# Designing a minibinder against THEM4

The target is the acyl-coenzyme A thioesterase THEM4 from Chloroflexota.

Target sequence: MREKIREHGSCFVCGKANPNSIGVEWYLDDDKKIEANFIFTIHHQGPPGYVHGGASAAVLDEAMGLAIWQAGYHAVTVNLMIDYRKPVPLGEPILIRGAMSGKAKRRIETSGEILLPDRSVAVFAKGIYVEGAHFLDQDAIQNFESKNG

Starting minibinder: MKWKVKRRKIKLESFREELGAKDPIIVVLQAYDEKGNLIYAGLLYRNKDDNVVVNFRREGIEIKKKTAKEVIEELEKHFGPIPPSEVIEELLDE

Here is the predicted structure of the unmutated complex.
């Protein structure tokens, strides 16, 4: 059973209080992986007719980060590798996914992908996150996790 | 404003399940301005109750009727002239 993940206020990717947000609605699937069905529009254009590479990277970073937070870890991005295999068209249904792929001590590895309507991978991502983000406020972490809604 | 209407076989199972779509054949409706910029994108399909549904997520528009003709008539109240319902029905039947 798929579980909707609460949007995070002013987040650039999912925030409903941010009029400049990309507007992704995230779900946790039955395998505890993060996913979203989405359609990019003119607001996300890079090359004419296609999604800006930075917009693809932003949604993938969030998918992978949410996978970490849903697993109970508090970590920040230290490396993000994006492999642009095919252009992502505007106006077409796509699937965004993210998941943890491994953890060693404080180092967490993730992967993510954007799938086209034919289920081929257009963009692939790997992320490295590190626990113990000393600069994150504990109250801010709780608000992000939506317990203080 | 110029419309493009496309038939797409959607192999994204989670997308089809979220829509409640009857089969993988989805019609993609795209509106372009006179400069060729994409301004609207929506999905049109048959759901599991055999109604025709159109959804424009960003615009918050969802219309559900028994026929493509009824859906298109209602959509035209929002957007003005759009592709004829016969064209859309042909795409849904393939």

All structures and binding effects described here come from prediction rather than measurement.

## The binder's first helix and the loop before it

Glu18Thr + Gln30Asn is predicted to be damaging. Glu18, on the binder's first helix, forms a salt bridge with target Arg2 and a hydrogen bond with target Asn37. The short, neutral threonine gives up both and rests against target Tyr27, although binder Glu17 takes over the salt bridge. Asn30 preserves the hydrogen bond to the backbone of target Gly91. Further away, binder Lys11 loses its backbone bond to target Pro117, which may add to the cost. The starting design remains the parent.

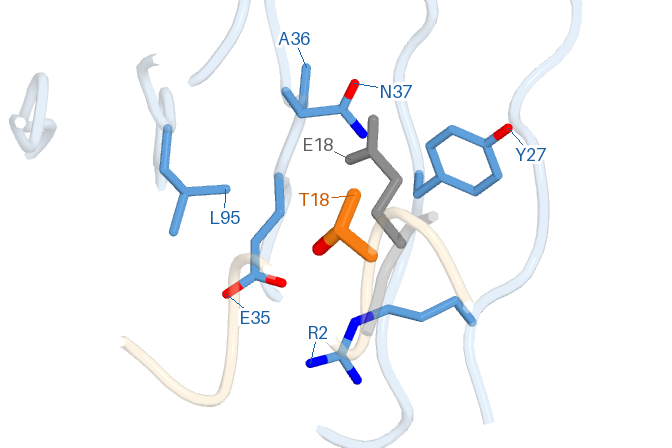
Glu18Thr near target Arg2, Tyr27 and Asn37, with the old binder laid onto the new pose, the old side chain gray, the new one orange and target residues blue. Dashes in these pictures mark polar contacts in a single prediction; the text counts only contacts that most of the models share.

Lys11Glu + Ile72Val is predicted to be advantageous and becomes the parent. Binder position 11 lies in a loop running alongside target Pro117, Asp118 and Arg119. Glutamate keeps the backbone bond to Pro117 and the packing against Asp118, and now touches Arg119 too. An acid plausibly suits that arginine better than lysine does, though no salt bridge appears. Position 72, in the second helix, has no persistent target contact with either side chain.

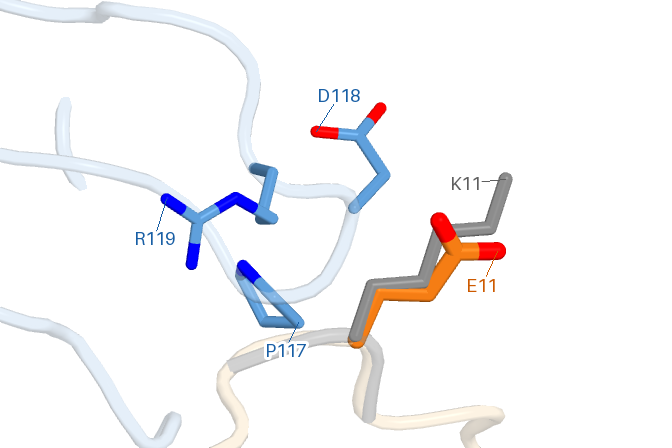
Lys11Glu beside target Pro117, Asp118 and Arg119.

For Leu12Val + Asn37His, the predicted effect is severely damaging, and no reliable complex emerges. In the parent, Leu12 sits against a largely hydrophobic target patch that includes Ile94, Leu95, Leu115 and Leu116. Valine may be too short to cover it. The binder's own Asn37, a loop residue touching target Ile42, changes at the same time and could also be responsible.

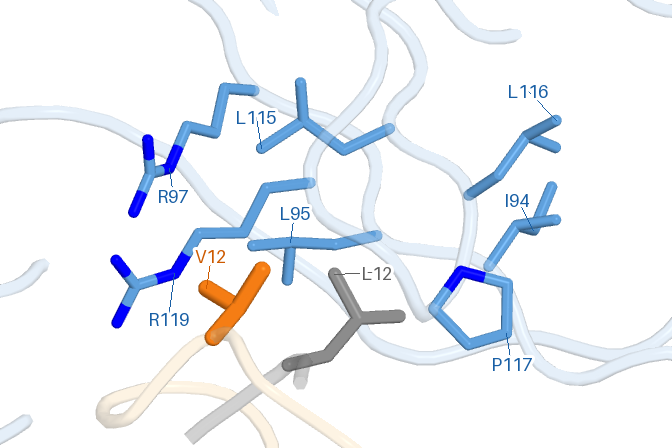
Leu12Val among target Ile94, Leu95, Leu115, Leu116 and Pro117.

Phe15Leu + Glu90Lys comes out as advantageous in the prediction and is carried forward. Phe15, on the first helix, spreads over target Asn37, Phe38, Ile39, Pro93 and Ile94, whereas leucine touches only Asn37 and Pro93. Meanwhile binder Leu38 gains packing against target Thr41 and Gly91 and a backbone bond with Ile42. The smaller side chain may let the binder settle differently. Lys90, in the third helix, makes no lasting target contact, but its contribution cannot be separated out.

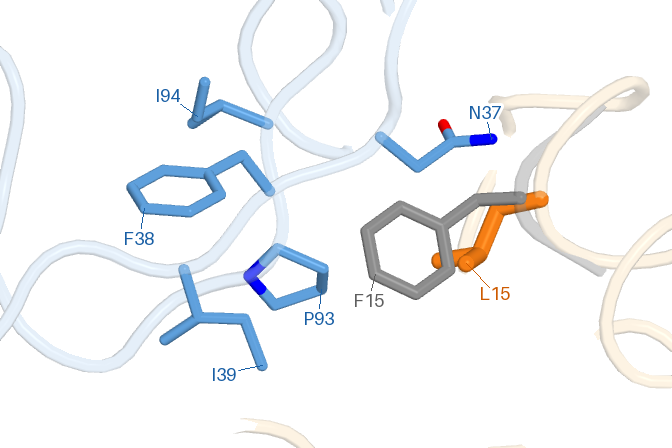
Phe15Leu with target Asn37, Phe38, Ile39, Pro93 and Ile94.

Ile10Val + Leu12Phe is predicted to be advantageous, making it the next parent. Phe12 meets the same target residues as leucine, and its broad ring probably covers the hydrophobic patch more fully. In the same loop, Val10 touches target Pro93 as well as Pro117. Binder Glu11 adds a backbone hydrogen bond to target Arg119, and Ser14 reaches target Arg2 and Glu35. The variant advances even though Leu38 loses its newly acquired contacts.

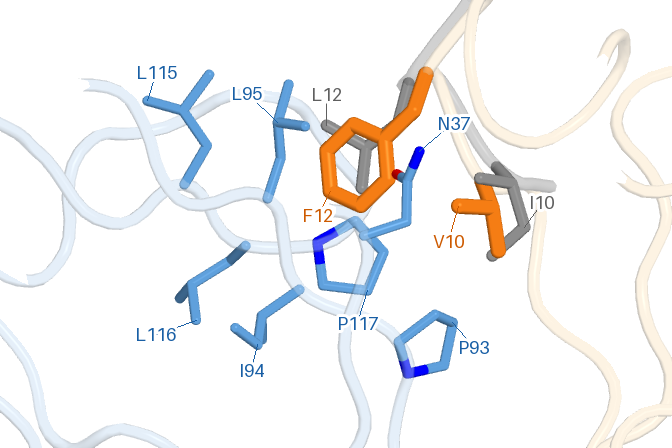
Leu12Phe and Ile10Val against target Pro93, Ile94, Leu95, Leu115, Leu116 and Pro117.

## The surface around target Asn37 and Pro93

Glu11Arg + Leu15Val is predicted to be severely damaging. The contacts say little about why: Arg11 retains those of glutamate, Val15 still touches target Asn37, and the only loss is between binder Val10 and target Pro117. Arginine does put a positive charge beside target Arg119, and β-branched valine is less suited to a helix than leucine, so either could contribute.

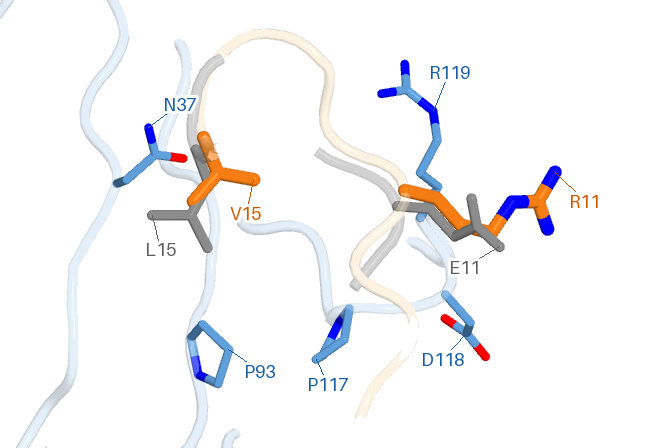
Glu11Arg and Leu15Val near target Asn37, Pro93, Pro117, Asp118 and Arg119.

The prediction for Val10Pro + Leu15Val + Glu18Asp is severely damaging, with no dependable binding mode. Proline constrains the backbone next to Glu11 and Phe12, and aspartate may fall short of target Arg2 and Asn37, which Glu18 reaches. Valine at 15 recurs from the previous variant, which makes it a suspect without isolating it.

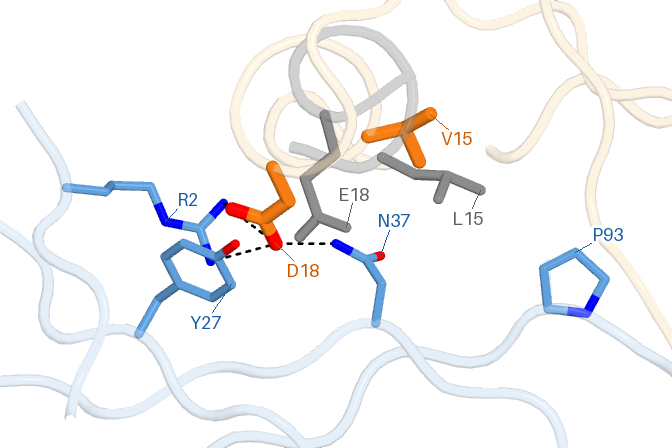
Glu18Asp and Leu15Val near target Arg2, Tyr27, Asn37 and Pro93.

Val10Tyr + Leu15Phe is expected to be severely damaging, and its placement on the target is uncertain. Tyrosine brings a large ring to where valine fits against target Pro93 and Pro117. Phenylalanine at 15 is accommodated in the starting design, so any difficulty there presumably depends on its new neighbours, Tyr10 and Phe12. Crowding is a reasonable guess.

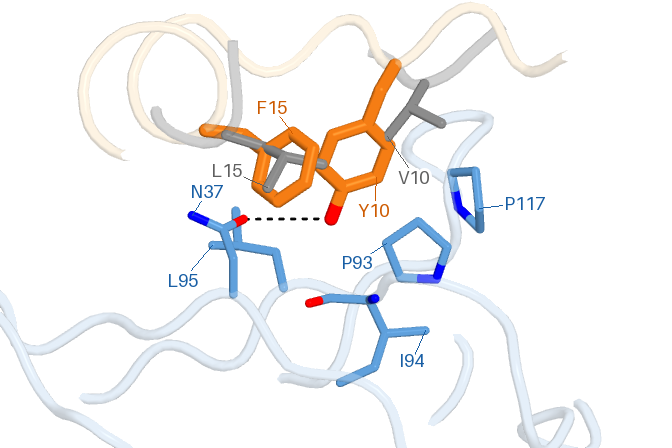
Val10Tyr and Leu15Phe beside target Asn37, Pro93, Leu95 and Pro117.

Arg8Ala + Leu15Ile is computed to be severely damaging and yields no trustworthy complex. Arg8, on the binder's first strand, forms a salt bridge with target Glu92 that alanine cannot make. Isoleucine keeps leucine's size and hydrophobicity but branches closer to the backbone, which may fit poorly against target Asn37.

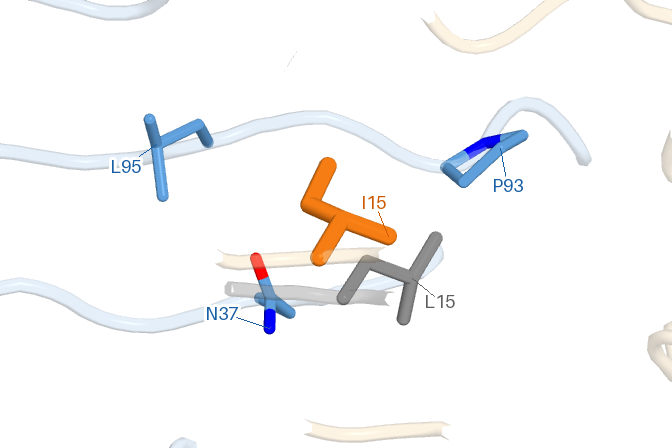
Leu15Ile near target Asn37, Pro93 and Leu95.

## The loop facing target Leu90 and the helix facing Glu35

With Leu15His + Leu38Asn, the predicted result is severely damaging. His15 touches target Asn37 and Pro93, and Asn38 stays against target Leu90, but both put polar groups where the parent has hydrocarbon. Asparagine in particular seems a poor partner for a leucine. Elsewhere, binder Gln30 loses its hydrogen bond to target Gly91, and Val10 and Glu11 lose packing against target Pro117 and Asp118, respectively.

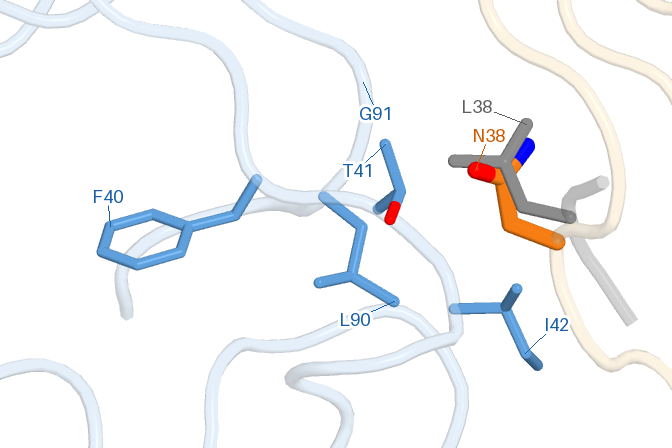
Leu38Asn near target Phe40, Thr41, Ile42, Leu90 and Gly91.

Leu15Ser + Leu38Ile is predicted to be severely damaging, leaving no credible docked structure. Serine removes most of the nonpolar surface that Leu15 presents to target Asn37, while isoleucine moves the branch point of the side chain facing target Leu90. The serine is the bigger chemical change, but the two effects are not separable.

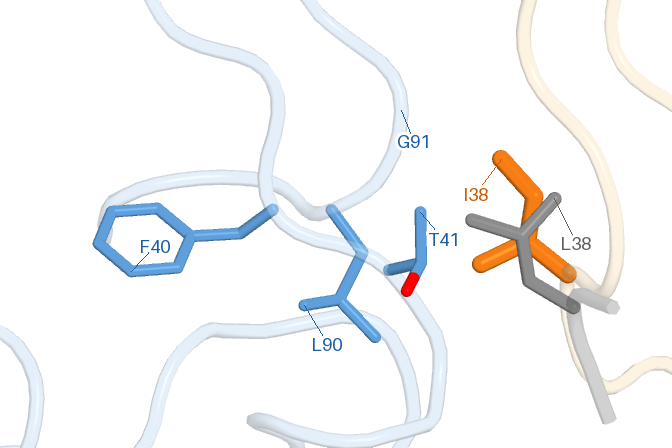
Leu38Ile beside target Phe40, Thr41, Leu90 and Gly91.

Arg8Tyr + Ser14Lys + Val28Ile is severely damaging by prediction, and the binder cannot be placed with confidence. Tyrosine lacks the charge to pair with target Glu92. Ser14 hydrogen-bonds to target Glu35 and Asn37 at close range, and a long lysine could be cramped there or repelled by target Arg2. Ile28 enlarges a residue on the second strand that only grazes target Gly91 and Pro93.

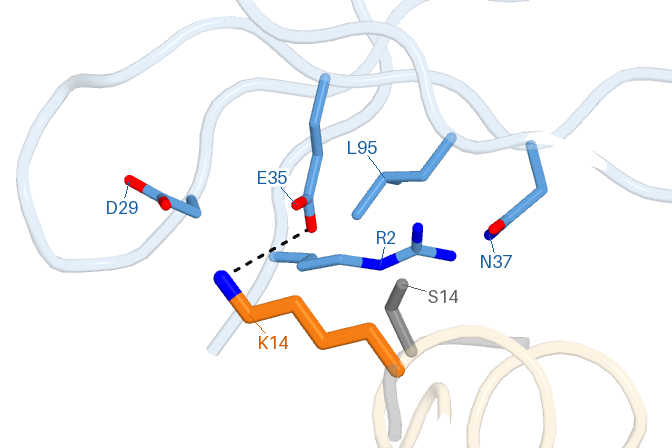
Ser14Lys among target Arg2, Glu35, Asn37 and Leu95.

Ser14Asn + Leu38Ile is predicted to be severely damaging. Asn14 keeps the hydrogen bond to target Glu35 but loses the one to target Asn37, suggesting that serine's small hydroxyl fits the space better. Ile38 holds on to target Leu90 and adds contact with Gly91 and a backbone bond with Ile42, while binder Glu11 slips off target Asp118. These modest shifts do not fully explain so large a decline.

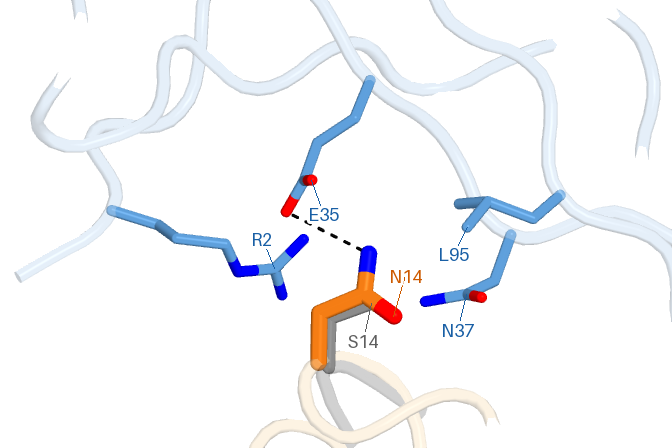
Ser14Asn near target Arg2, Glu35, Asn37 and Leu95.

The modelled effect of Glu18Asn + Leu38Val is severely damaging. Asn18 reduces the salt bridge with target Arg2 to a hydrogen bond and no longer engages target Asn37. Val38 still touches target Leu90 and gains the backbone bond with Ile42, but offers less hydrophobic surface. A new salt bridge from binder Arg57 to target Glu25 evidently does not compensate, and Val10 and Glu11 again lose some packing.

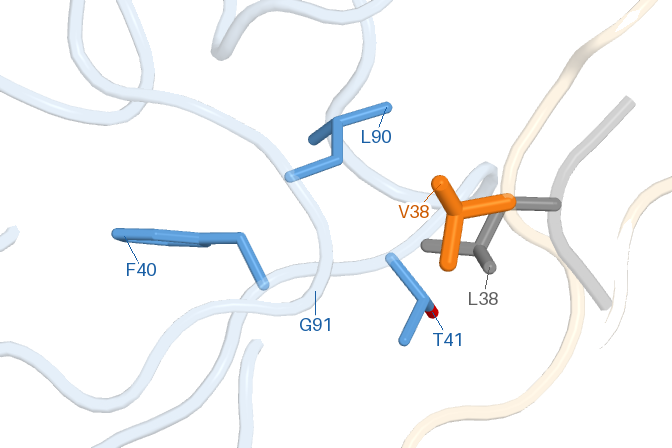
Leu38Val beside target Phe40, Thr41, Leu90 and Gly91.

## The binder's sheet and its flanking contacts

Leu15Pro + Leu43Gly is predicted to be severely damaging. Pro15 has no persistent target contact and probably distorts the first helix. Leu43, on the third strand, lies against target Ile39 and Pro93, whereas glycine only brushes Ile39 and is a poor strand former. Binder Arg8 and Val28 now meet Pro93, but Val10, Ser14 and Ala41 all give up contacts.

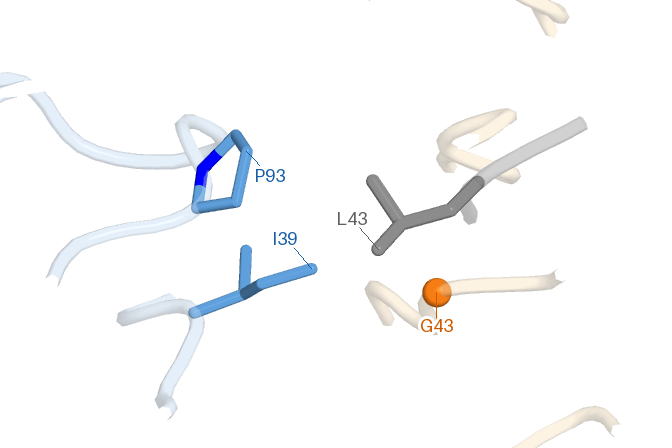
Leu43Gly opposite target Ile39 and Pro93.

Glu18Lys + Val28Ile + Arg57Met is predicted to be advantageous and becomes the parent. Reversing the charge at 18 trades target Arg2 and Asn37 for a salt bridge with target Glu25, while binder Glu17 pairs with Arg2. Position 18 thus seems to work with either charge, provided the side chain is long enough to reach a partner. Ile28 packs against target Glu92, so it is unlikely by itself to explain its earlier variant's poor outcome. Met57, in a loop, gives up arginine's hydrogen bond to the backbone of target Asn37 and makes only glancing contact. Binder Leu38 regains target Thr41, Ile42 and Gly91. The credit belongs to the combination.

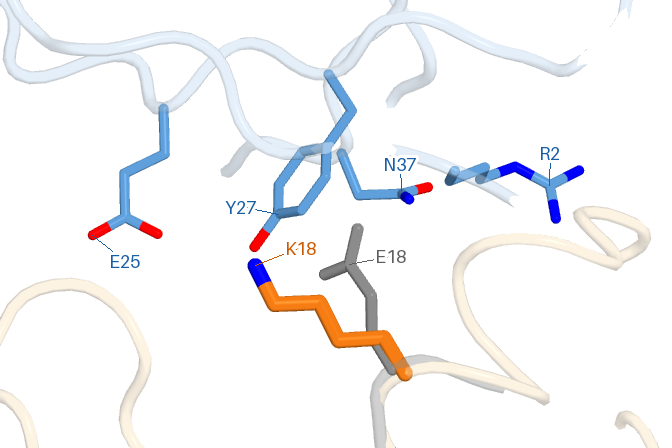
Glu18Lys among target Arg2, Glu25, Tyr27 and Asn37.

Glu11Val + Ala41His is predicted to be severely damaging. Val11 keeps the backbone bond to target Pro117 but loses the one to Arg119, along with the negative charge. On the third strand, His41 touches target Ile39 as well as Gly91, which alanine already meets. Its bulk may push the nearby binder loop away, since Leu38 loses its contacts with target Thr41, Ile42 and Gly91.

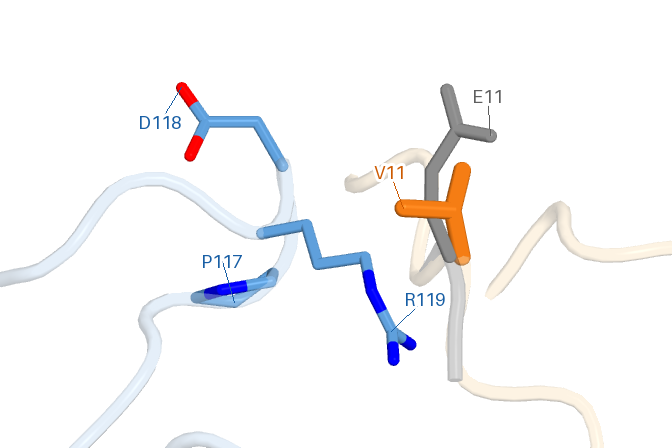
Glu11Val beside target Pro117, Asp118 and Arg119.

## What the THEM4 surface favors

The best design overall carries Ile10Val + Lys11Glu + Leu12Phe + Phe15Leu + Glu18Lys + Val28Ile + Arg57Met + Ile72Val + Glu90Lys. It is predicted to be far better than the starting design, with a confidently modelled interface.

Final sequence: MKWKVKRRKVEFESLREKLGAKDPIIVILQAYDEKGNLIYAGLLYRNKDDNVVVNFMREGIEIKKKTAKEVVEELEKHFGPIPPSEVIEKLLDE

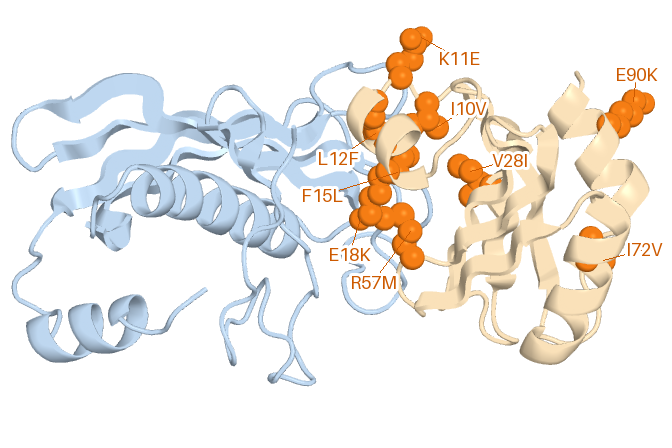
The whole final complex, with the target pale blue, the binder pale orange and the side chains that differ from the start as orange spheres.

Because every variant combines replacements, the preferences at single positions are inferences. The predictions favor a large hydrophobic residue at binder position 12, with phenylalanine covering target Ile94, Leu95, Leu115 and Leu116. Beside it, they favor a compact Val10 against the target prolines and an acidic Glu11 whose backbone bonds to target Pro117 and Arg119.

On the first helix, they favor a small Ser14 between target Glu35 and Asn37, leucine at 15, and long charged residues at 17 and 18 that pair with target Arg2 and Glu25. The binder's sheet and loops supply basic Lys6 and Arg8 for target Glu92, Gln30 and a small Ala41 at target Gly91, Leu38 against target Leu90, and Leu43 over target Ile39 and Pro93.

The predictions disfavor variants that shrink the hydrophobic residues at 12 or 43, remove the charge at 8, 11 or 18, add bulk at 10, 14 or 41, or put proline at 10 or 15. At 15 and 38, even leucine's close relatives appear only in poorly predicted variants, suggesting that this surface asks for the right side-chain shape as well as hydrophobicity.